Edits to a nanobody against an IPT/TIG domain-containing protein

The target is an IPT/TIG domain-containing protein from Streptomycetaceae, possibly a single domain of it: MPVPTVTSVVPSAGQPPSPVLIIGTNLADVAAVNFGGYPSTILQTDRVLGTWVYVVPPRYYGTVDVTAVNPSGTSAVTPRTRYTYVGGPVPGRPTVTSVTPNSGPASGGQTVVITGTGFVPGVTQVIFG

The starting nanobody, numbered sequentially along its chain, is: EVQLVESGGGVVQPGGSLRLSCVASRISLSDLIIAWYRQTPGNQRDWLATILRGGGTAYADSVKGRFTVSRDNAKNTVYLQMNSLRPEDTALYYCRDLFGDYWGQGTLVTVSS

Folding the sequences together gives this model.
């Protein structure tokens, strides 16, 4: 089977839960559609022509690359395959609403999800105390 | 069950304009995601433009700036306004209900002097 392509992300800006239509080729058998490497929720797939997949992006921030993955590979990244998270809080003092998990091994290495507002990509630092 | 009918195709000169219509029966178009595709002989149907339920639109690079998709809910119709037409735009044009996977029969656009 051919590798998927992504040619357009519609809309190219927004925030979950607003869905996004991914346009491309060879999308009928995709296993994942990733936003900045994080999986989206696939709502529906064009099983007939493989020209679209409809998804809900994961929660995140900034501008990310959108890729589609099938058993043969991962789609290429171009400027037209980007999605920008918008509608978040005005940059300023960030807030933290949850940390998941809220404990971990003393050695580190555990993935932690920090939920909150006001995070600025490339600027906001997270410090565990 | 959903039936889509395209119209508005014809013969135009290069640089000319046409407006295609896609009329739905048995369902409100405001509930659908509608896309336009075109097909030349021996080739797969190519995606051109999409209009989302909320009105968001997107276009293939080959038509961006020349084609505009729009919706008139009062007439239950989606339009494709095609400006600055080129000979390579000659094709059968289809509207498609993306989620229900229904197509019209197509309307022919010929761009020739």
């Amino acid at each position: 089977m051919p590798v998927p392509t992504v040619t357009s992300v519609v809309p190219s800006a927004g925030q979950p839960p607003s869905p996004v239509l991914i346009i491309g080729t060879n999308l009928a058998d995709v296993a994942a559609v990733n936003f900045g490497g994080y999986p989206s929720t696939i709502l529906q797939t064009d099983r007939v022509l493989g020209t679209w997949v409809y998804v809900v992006p994961p929660r995140y921030y900034g501008t990310v690359d959108v890729t589609a993955v099938n058993p043969s590979g991962t789609s290429a990244v171009t400027p037209r395959t980007r999605y920008t998270y918008v509608g978040g809080p005005v940059p300023g003092r960030p807030t933290v609403t949850s940390v998941t998990p809220n404990s971990g091994p003393a050695s580190g290495g555990q993935t932690v999800v920090i939920t909150g507002t006001g995070f600025v990509p490339g600027v906001t630092q997270v410090i565990f105390g | 069950e959903v039936q889509l009918v395209e119209s508005g195709g014809g013969v135009v000169q290069p640089g000319g304009s046409l407006r295609l219509s896609c009329v739905a029966s048995r369902i409100s178009l405001s509930d659908l995601i509608i896309a336009w595709y075109r097909q030349t002989p021996g080739n797969q149907r190519d995606w051109l433009a999409t209009i989302l339920r909320g009105g968001g639109t997107a276009y293939a690079d080959s038509v961006k700036g020349r084609f505009t998709v729009s919706r008139d809910n009062a007439k239950n119709t989606v339009y494709l306004q095609m400006n600055s037409l080129r000979p390579e735009d000659t094709a059968l044009y289809y509207c498609r209900d993306l989620f229900g996977d229904y197509w019209g029969q197509g309307t022919l656009v010929t761009v020739s002097s």

All structures and binding effects described here are computed predictions, not measurements.

The first variant, D101R, replaces CDR3 Asp101, which rests against target Val48. It is predicted to weaken binding, so the starting design remains the baseline. Arg101 finds no steady contact. Binder Trp47 gains contact with target Thr51, but binder Arg96 loses its salt bridge to target Asp46, and hydrogen bonds to target Thr51 and Gln44 disappear. The long side chain may unsettle its neighbours.

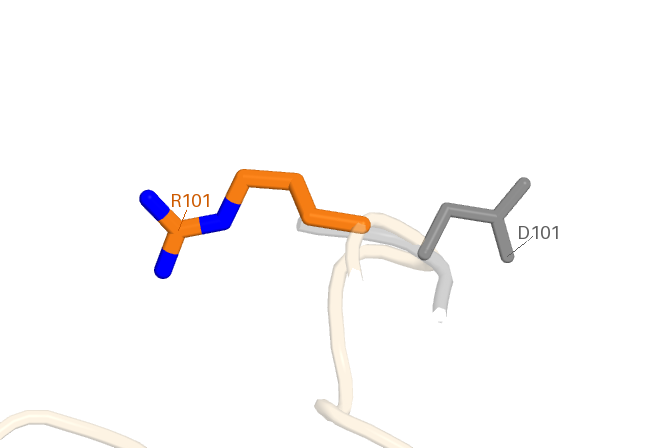
D101R, with the old binder laid onto the new pose, shows the old side chain in gray and the new in orange, while target residues, otherwise blue, are too distant to draw. These views use one predicted model apiece and draw its polar contacts as dashes; the discussion ignores those that don't recur across predictions.

L98K puts a charge in place of CDR3 Leu98, which lies against target Leu21 and Trp52. Predicted binding is far weaker, and the edit is dropped. No reliable binding arrangement emerges, probably because this hydrophobic patch cannot compensate for burying a charge.

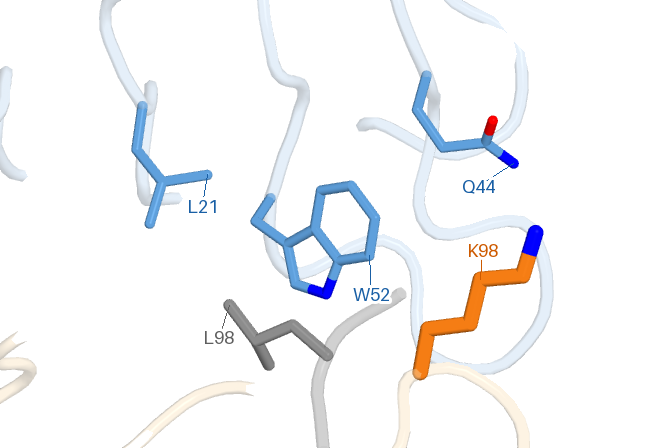
L98K is shown with target Leu21, Gln44 and Trp52.

D101Q exchanges the aspartate beside target Val48 for a longer, neutral glutamine. The variant underperforms in silico and is set aside. Gln101 holds no steady contact, and the salt bridge to target Asp46 and backbone hydrogen bond to target Gln44 are again lost. Extra length may be enough to disturb CDR3.

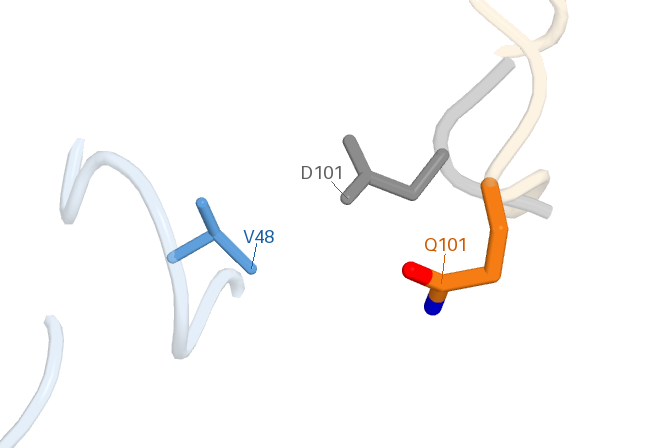
D101Q is shown beside target Val48.

G56D adds a side chain at CDR2 Gly56, which has no consistent target contact. The edit is predicted to strengthen binding and enters the baseline. Asp56 grazes target Val10 and Pro11, while binder Thr50 eases away from target Leu21. Such light contacts hardly explain the gain, though replacing a flexible glycine may steady the loop.

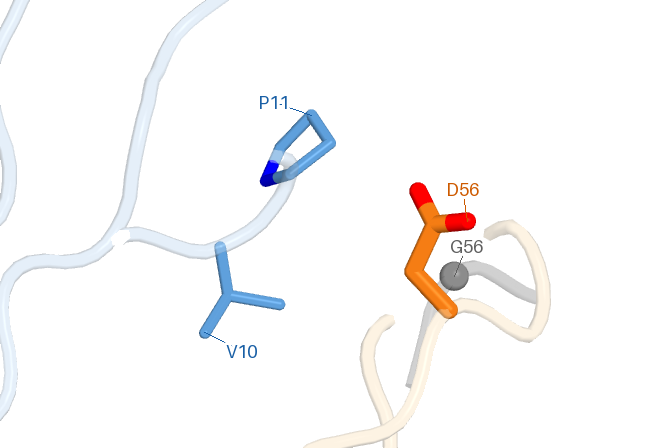
G56D appears with target Val10 and Pro11.

D101M places a hydrophobic side chain where binder Asp101 now only brushes target Val48. The variant is expected to be a weaker binder and is not kept. Met101 makes no lasting contact, binder Tyr37 loses its hold on target Thr51, and the salt bridge to target Asp46 breaks. Long side chains seem poorly accommodated here, whatever their polarity.

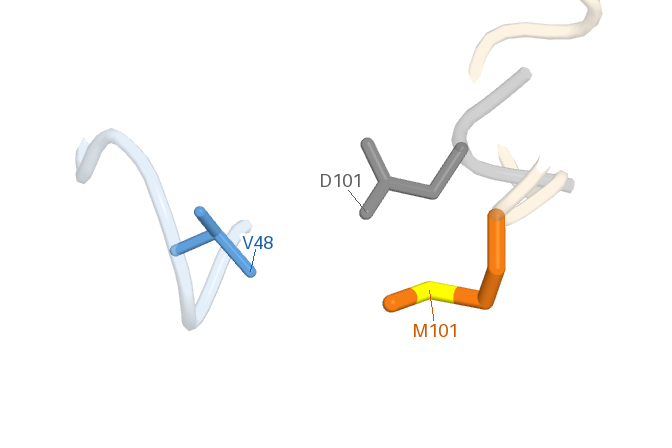
D101M appears next to target Val48.

D101N swaps the same aspartate, at the edge of target Val48, for its amide. Predicted binding is essentially unchanged, and the baseline stands. Asn101 keeps the light contact, suggesting that compact shape matters more here than negative charge.

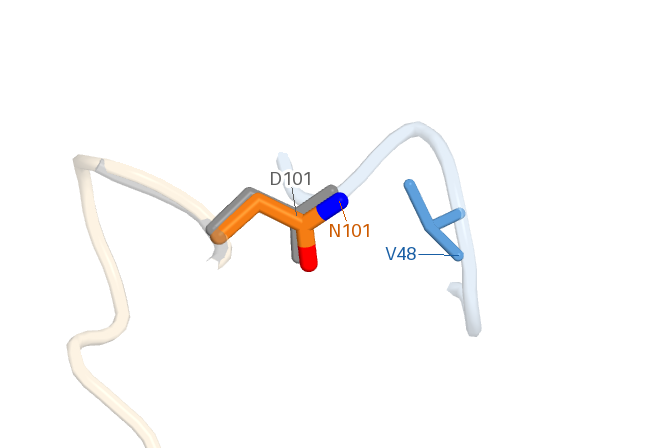
D101N is drawn with target Val48.

F99L alters CDR3 Phe99, which sits against target Gln44, Trp52 and Tyr54 and hydrogen-bonds to Gln44 through its backbone. The edit is predicted to boost binding and is carried forward. Leu99 preserves all these interactions, while binder Leu52 loses its packing against target Leu21. The contacts do not account for the gain; a smaller aliphatic side chain may simply fit more easily beside the target's rings.

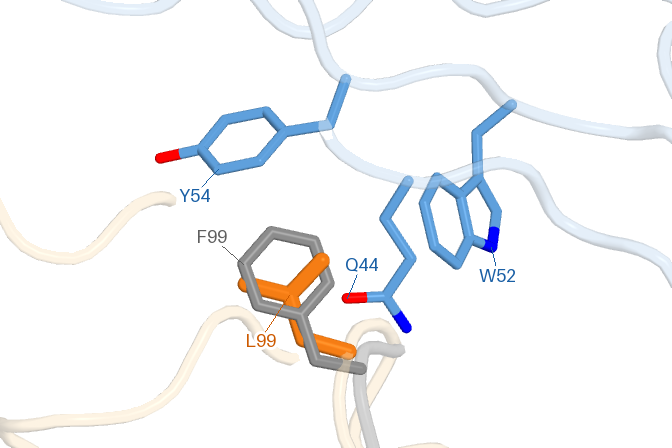
F99L is shown among target Gln44, Trp52 and Tyr54.

I34M changes CDR1 Ile34, which does not steadily engage the target. The variant performs about like the baseline in silico and is not adopted. Met34 also stays out of the interface, which probably explains the indifference.

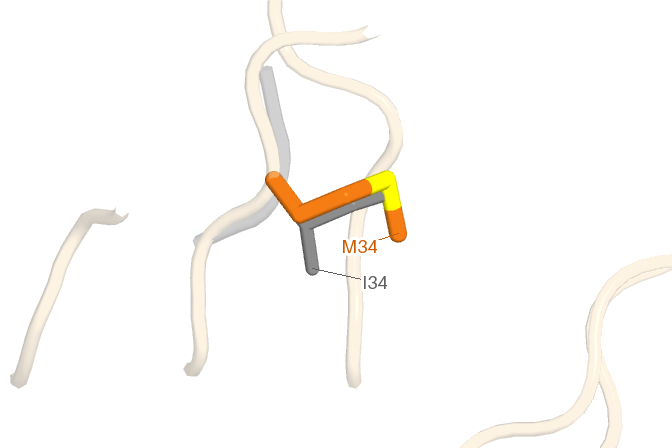
I34M is shown with no target residue near enough to draw.

L52R+R53F+R96K+L98D changes CDR2 and CDR3 together. Binder Leu52 contacts target Val10, Arg53 skims target Tyr54, Arg96 pairs with target Asp46, and Leu98 covers target Leu21 and Trp52. The combination is predicted to diminish binding sharply and is discarded. The complex cannot be placed with confidence. A charge at binder position 98 is a plausible cause, given L98K, but the other edits may contribute.

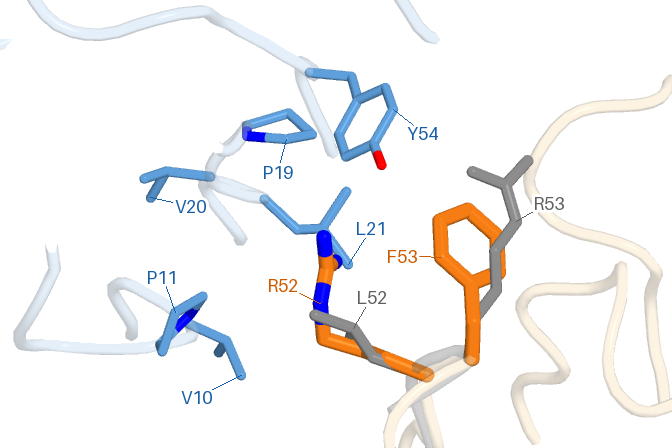
L52R and R53F, laid onto the earlier design's pose, appear with target Val10, Pro11, Pro19, Val20, Leu21 and Tyr54.

D56N neutralizes binder Asp56, which lightly touches target Val10 and Pro11. Predicted binding holds level, and Asp56 stays. Asn56 makes the same glancing contacts, so the earlier gain over glycine probably does not depend on charge.

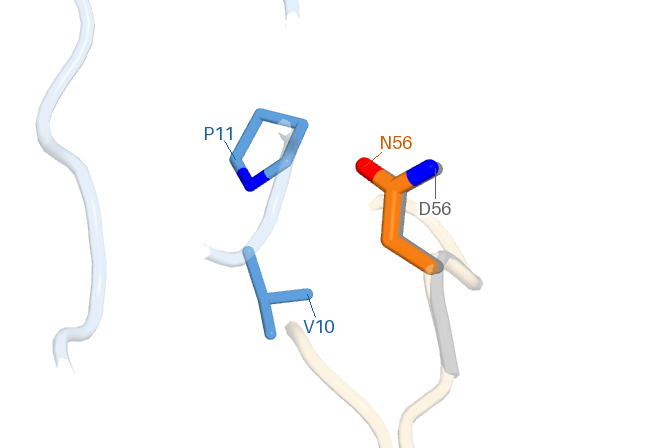
D56N is drawn beside target Val10 and Pro11.

L52N makes CDR2 Leu52, which leans on target Val10, polar. The variant is expected to bind about as well as the baseline, which is retained. Asn52 still meets Val10; binder Asp56 settles against target Pro11, while binder Ala58 loosens from Val10. These shifts may offset each other.

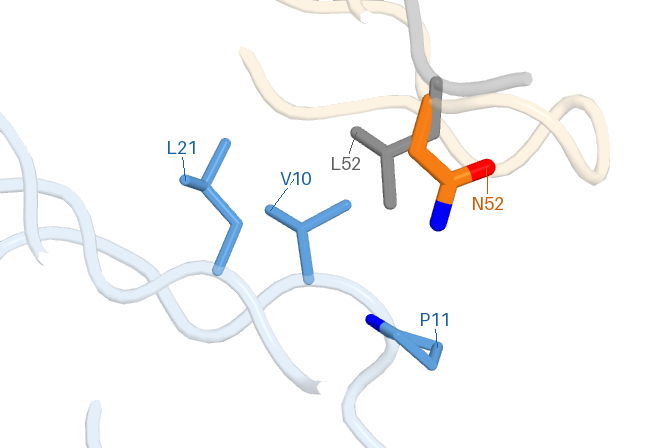
L52N is shown with target Val10, Pro11 and Leu21.

In L29I+L52I+G54S+D101N, the outgoing Leu29 and Gly54 have no steady target contact, Leu52 rests on target Val10, and Asp101 grazes target Val48. The variant outperforms in silico and becomes the baseline with all four edits. Ile52 spans target Val10, Pro11 and Leu21, although binder Ala58 draws back from Val10. Ile29 and Ser54 remain off the interface, and Asn101 keeps its light touch. A better fit of the branched isoleucine on this nonpolar surface is plausible, but no variant isolates its effect.

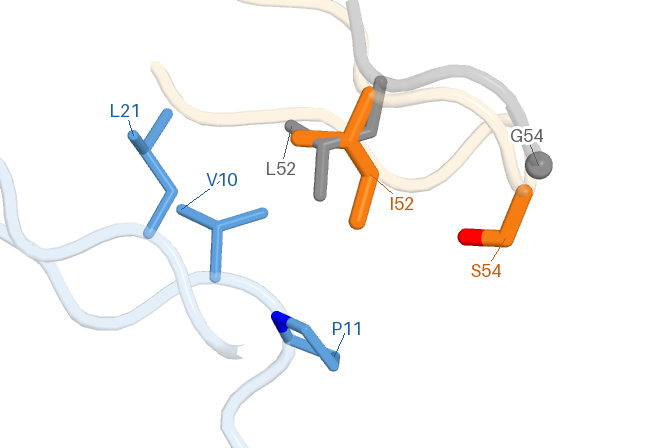
L52I and G54S appear with target Val10, Pro11 and Leu21.

L99F restores phenylalanine where binder Leu99 meets target Gln44, Trp52 and Tyr54. Predicted binding is weaker, so leucine stays. Phe99 has the same partners and backbone hydrogen bond, but binder Ile52 loses its packing on target Pro11. Leucine's advantage thus holds in two backgrounds, perhaps because the bulkier ring alters how the binder sits.

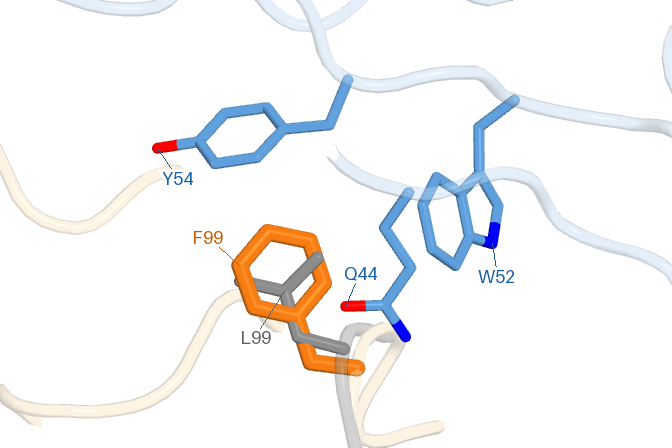
L99F is drawn with target Gln44, Trp52 and Tyr54.

I52W+R96K+L98F+L99Y introduces three aromatic residues and a lysine. Binder Ile52 lies across target Val10, Pro11 and Leu21, Arg96 bridges to target Asp46, and Leu98 and Leu99 together cover target Leu21, Gln44, Trp52 and Tyr54. The variant is expected to be a much weaker binder and is rejected. It yields no dependable bound structure. The rings may overcrowd the interface, or lysine may pair less well than arginine; these effects cannot be separated.

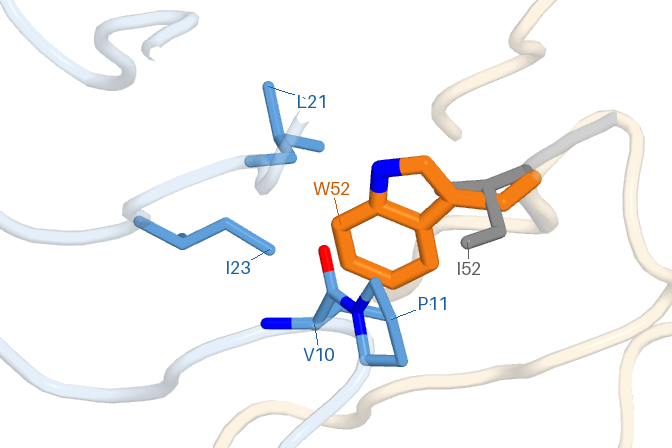
I52W, laid onto the earlier design's pose, appears with target Val10, Pro11, Leu21 and Ile23.

T50S+I52V+Y59R+L98V trims three side chains and adds a charge. Binder Thr50 brushes target Leu21 and Ile23, Ile52 covers target Val10, Pro11 and Leu21, Tyr59 makes a backbone hydrogen bond to target Arg80, and Leu98 meets target Leu21 and Trp52. The set is predicted to weaken binding and is not kept. Ser50 and Arg59 preserve their contacts, but Val52 no longer reaches Pro11, nor Val98 Leu21. Binder Asp56 and Ala58 close onto target Pro11 and Val10, apparently too little to replace the lost hydrophobic packing, though no single edit can be blamed.

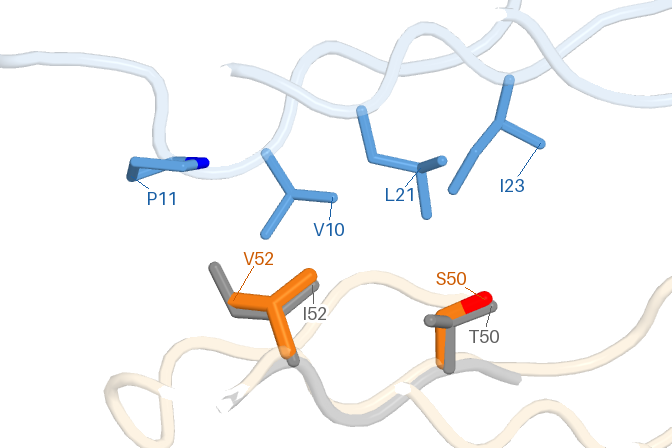
I52V and T50S are shown with target Val10, Pro11, Leu21 and Ile23.

A58L enlarges CDR2 Ala58, which just reaches target Ser8, Val10 and Ile23. The variant underperforms in silico, and alanine remains. Leu58 presses more closely on those residues, but binder Ile52 loses its packing against target Leu21. The added bulk may prop the neighbouring surfaces apart.

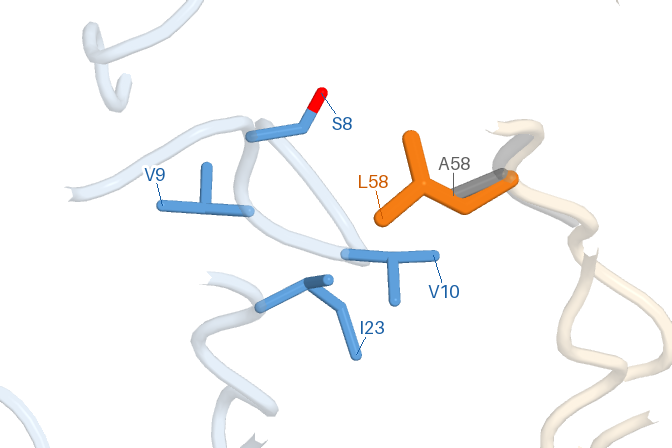
A58L appears with target Ser8, Val9, Val10 and Ile23.

L99M substitutes methionine for the leucine against target Gln44, Trp52 and Tyr54. Predicted binding is about the same, leaving the baseline in place. Met99 keeps the backbone hydrogen bond and the aromatic partners but stops packing against Gln44, while binder Arg53 gains a hydrogen bond to target Tyr54. The site seems to accept either nonaromatic hydrophobic residue.

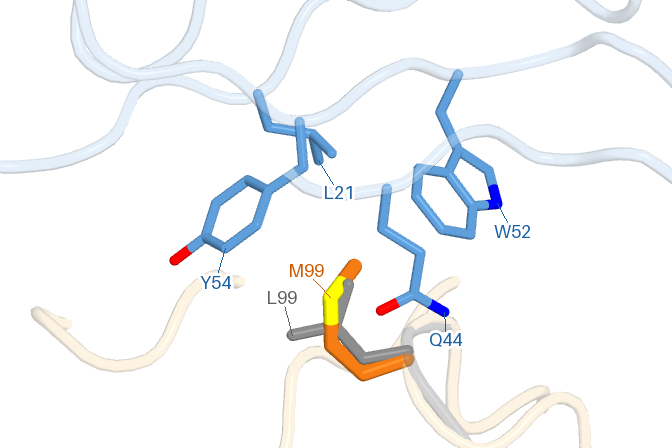
L99M is drawn with target Leu21, Gln44, Trp52 and Tyr54.

R53T shortens CDR2 Arg53, which has only marginal contact with target Tyr54. The variant roughly matches the baseline in silico and is not taken up. Thr53 has no steady target contact, suggesting that the arginine contributes little.

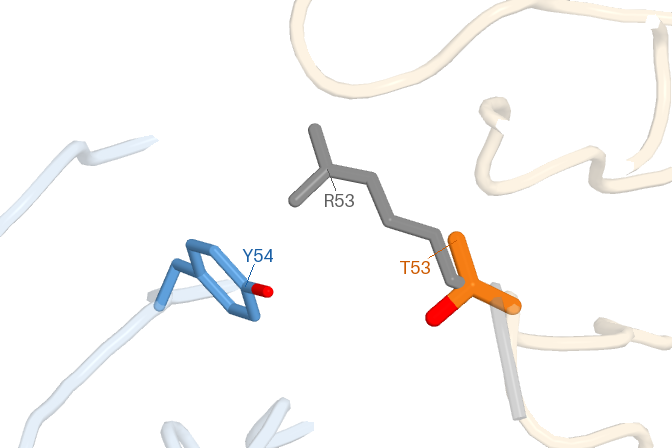
R53T is shown near target Tyr54.

The best design overall carries L29I+L52I+G54S+G56D+F99L+D101N. Its interface is modelled with confidence, and its predicted binding is far stronger than that of the starting nanobody. Its sequence is: EVQLVESGGGVVQPGGSLRLSCVASRISISDLIIAWYRQTPGNQRDWLATIIRSGDTAYADSVKGRFTVSRDNAKNTVYLQMNSLRPEDTALYYCRDLLGNYWGQGTLVTVSS

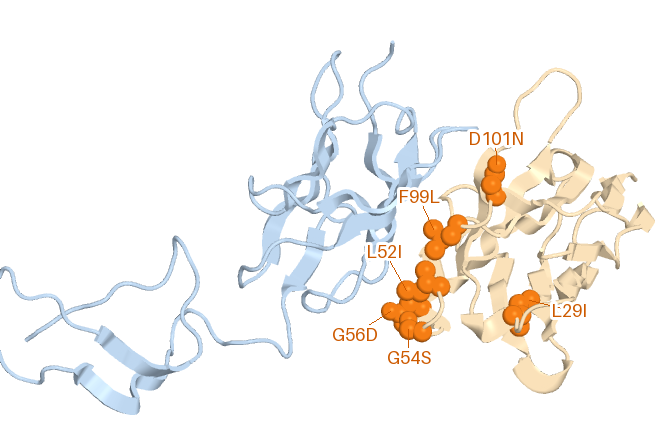
The final complex shows the target in pale blue and the binder in pale orange, with side chains that differ from the start as orange spheres.

The predictions favor a binder that covers the target's strand residues Val10, Leu21, Trp52 and Tyr54 with medium-sized aliphatic side chains. These are leucine at binder position 98, leucine or methionine at 99, and isoleucine at 52, although that isoleucine's benefit is not isolated and asparagine there matches leucine. Around this core, binder Arg96 pairs with target Asp46, and the backbone at 99 bonds to target Gln44. Binder Ile33, Tyr37, Trp47, Asp61 and Trp103 extend the interface across target Tyr54, Thr51, Ile23, Arg80 and Leu49, but their preferences are untested.

At the edges, the predictions favor aspartate or asparagine at binder positions 56 and 101, and alanine over leucine at 58. They disfavor long side chains at 101, phenylalanine at 99, lysine and probably any charge at 98, and combinations that enlarge or shrink several core side chains at once.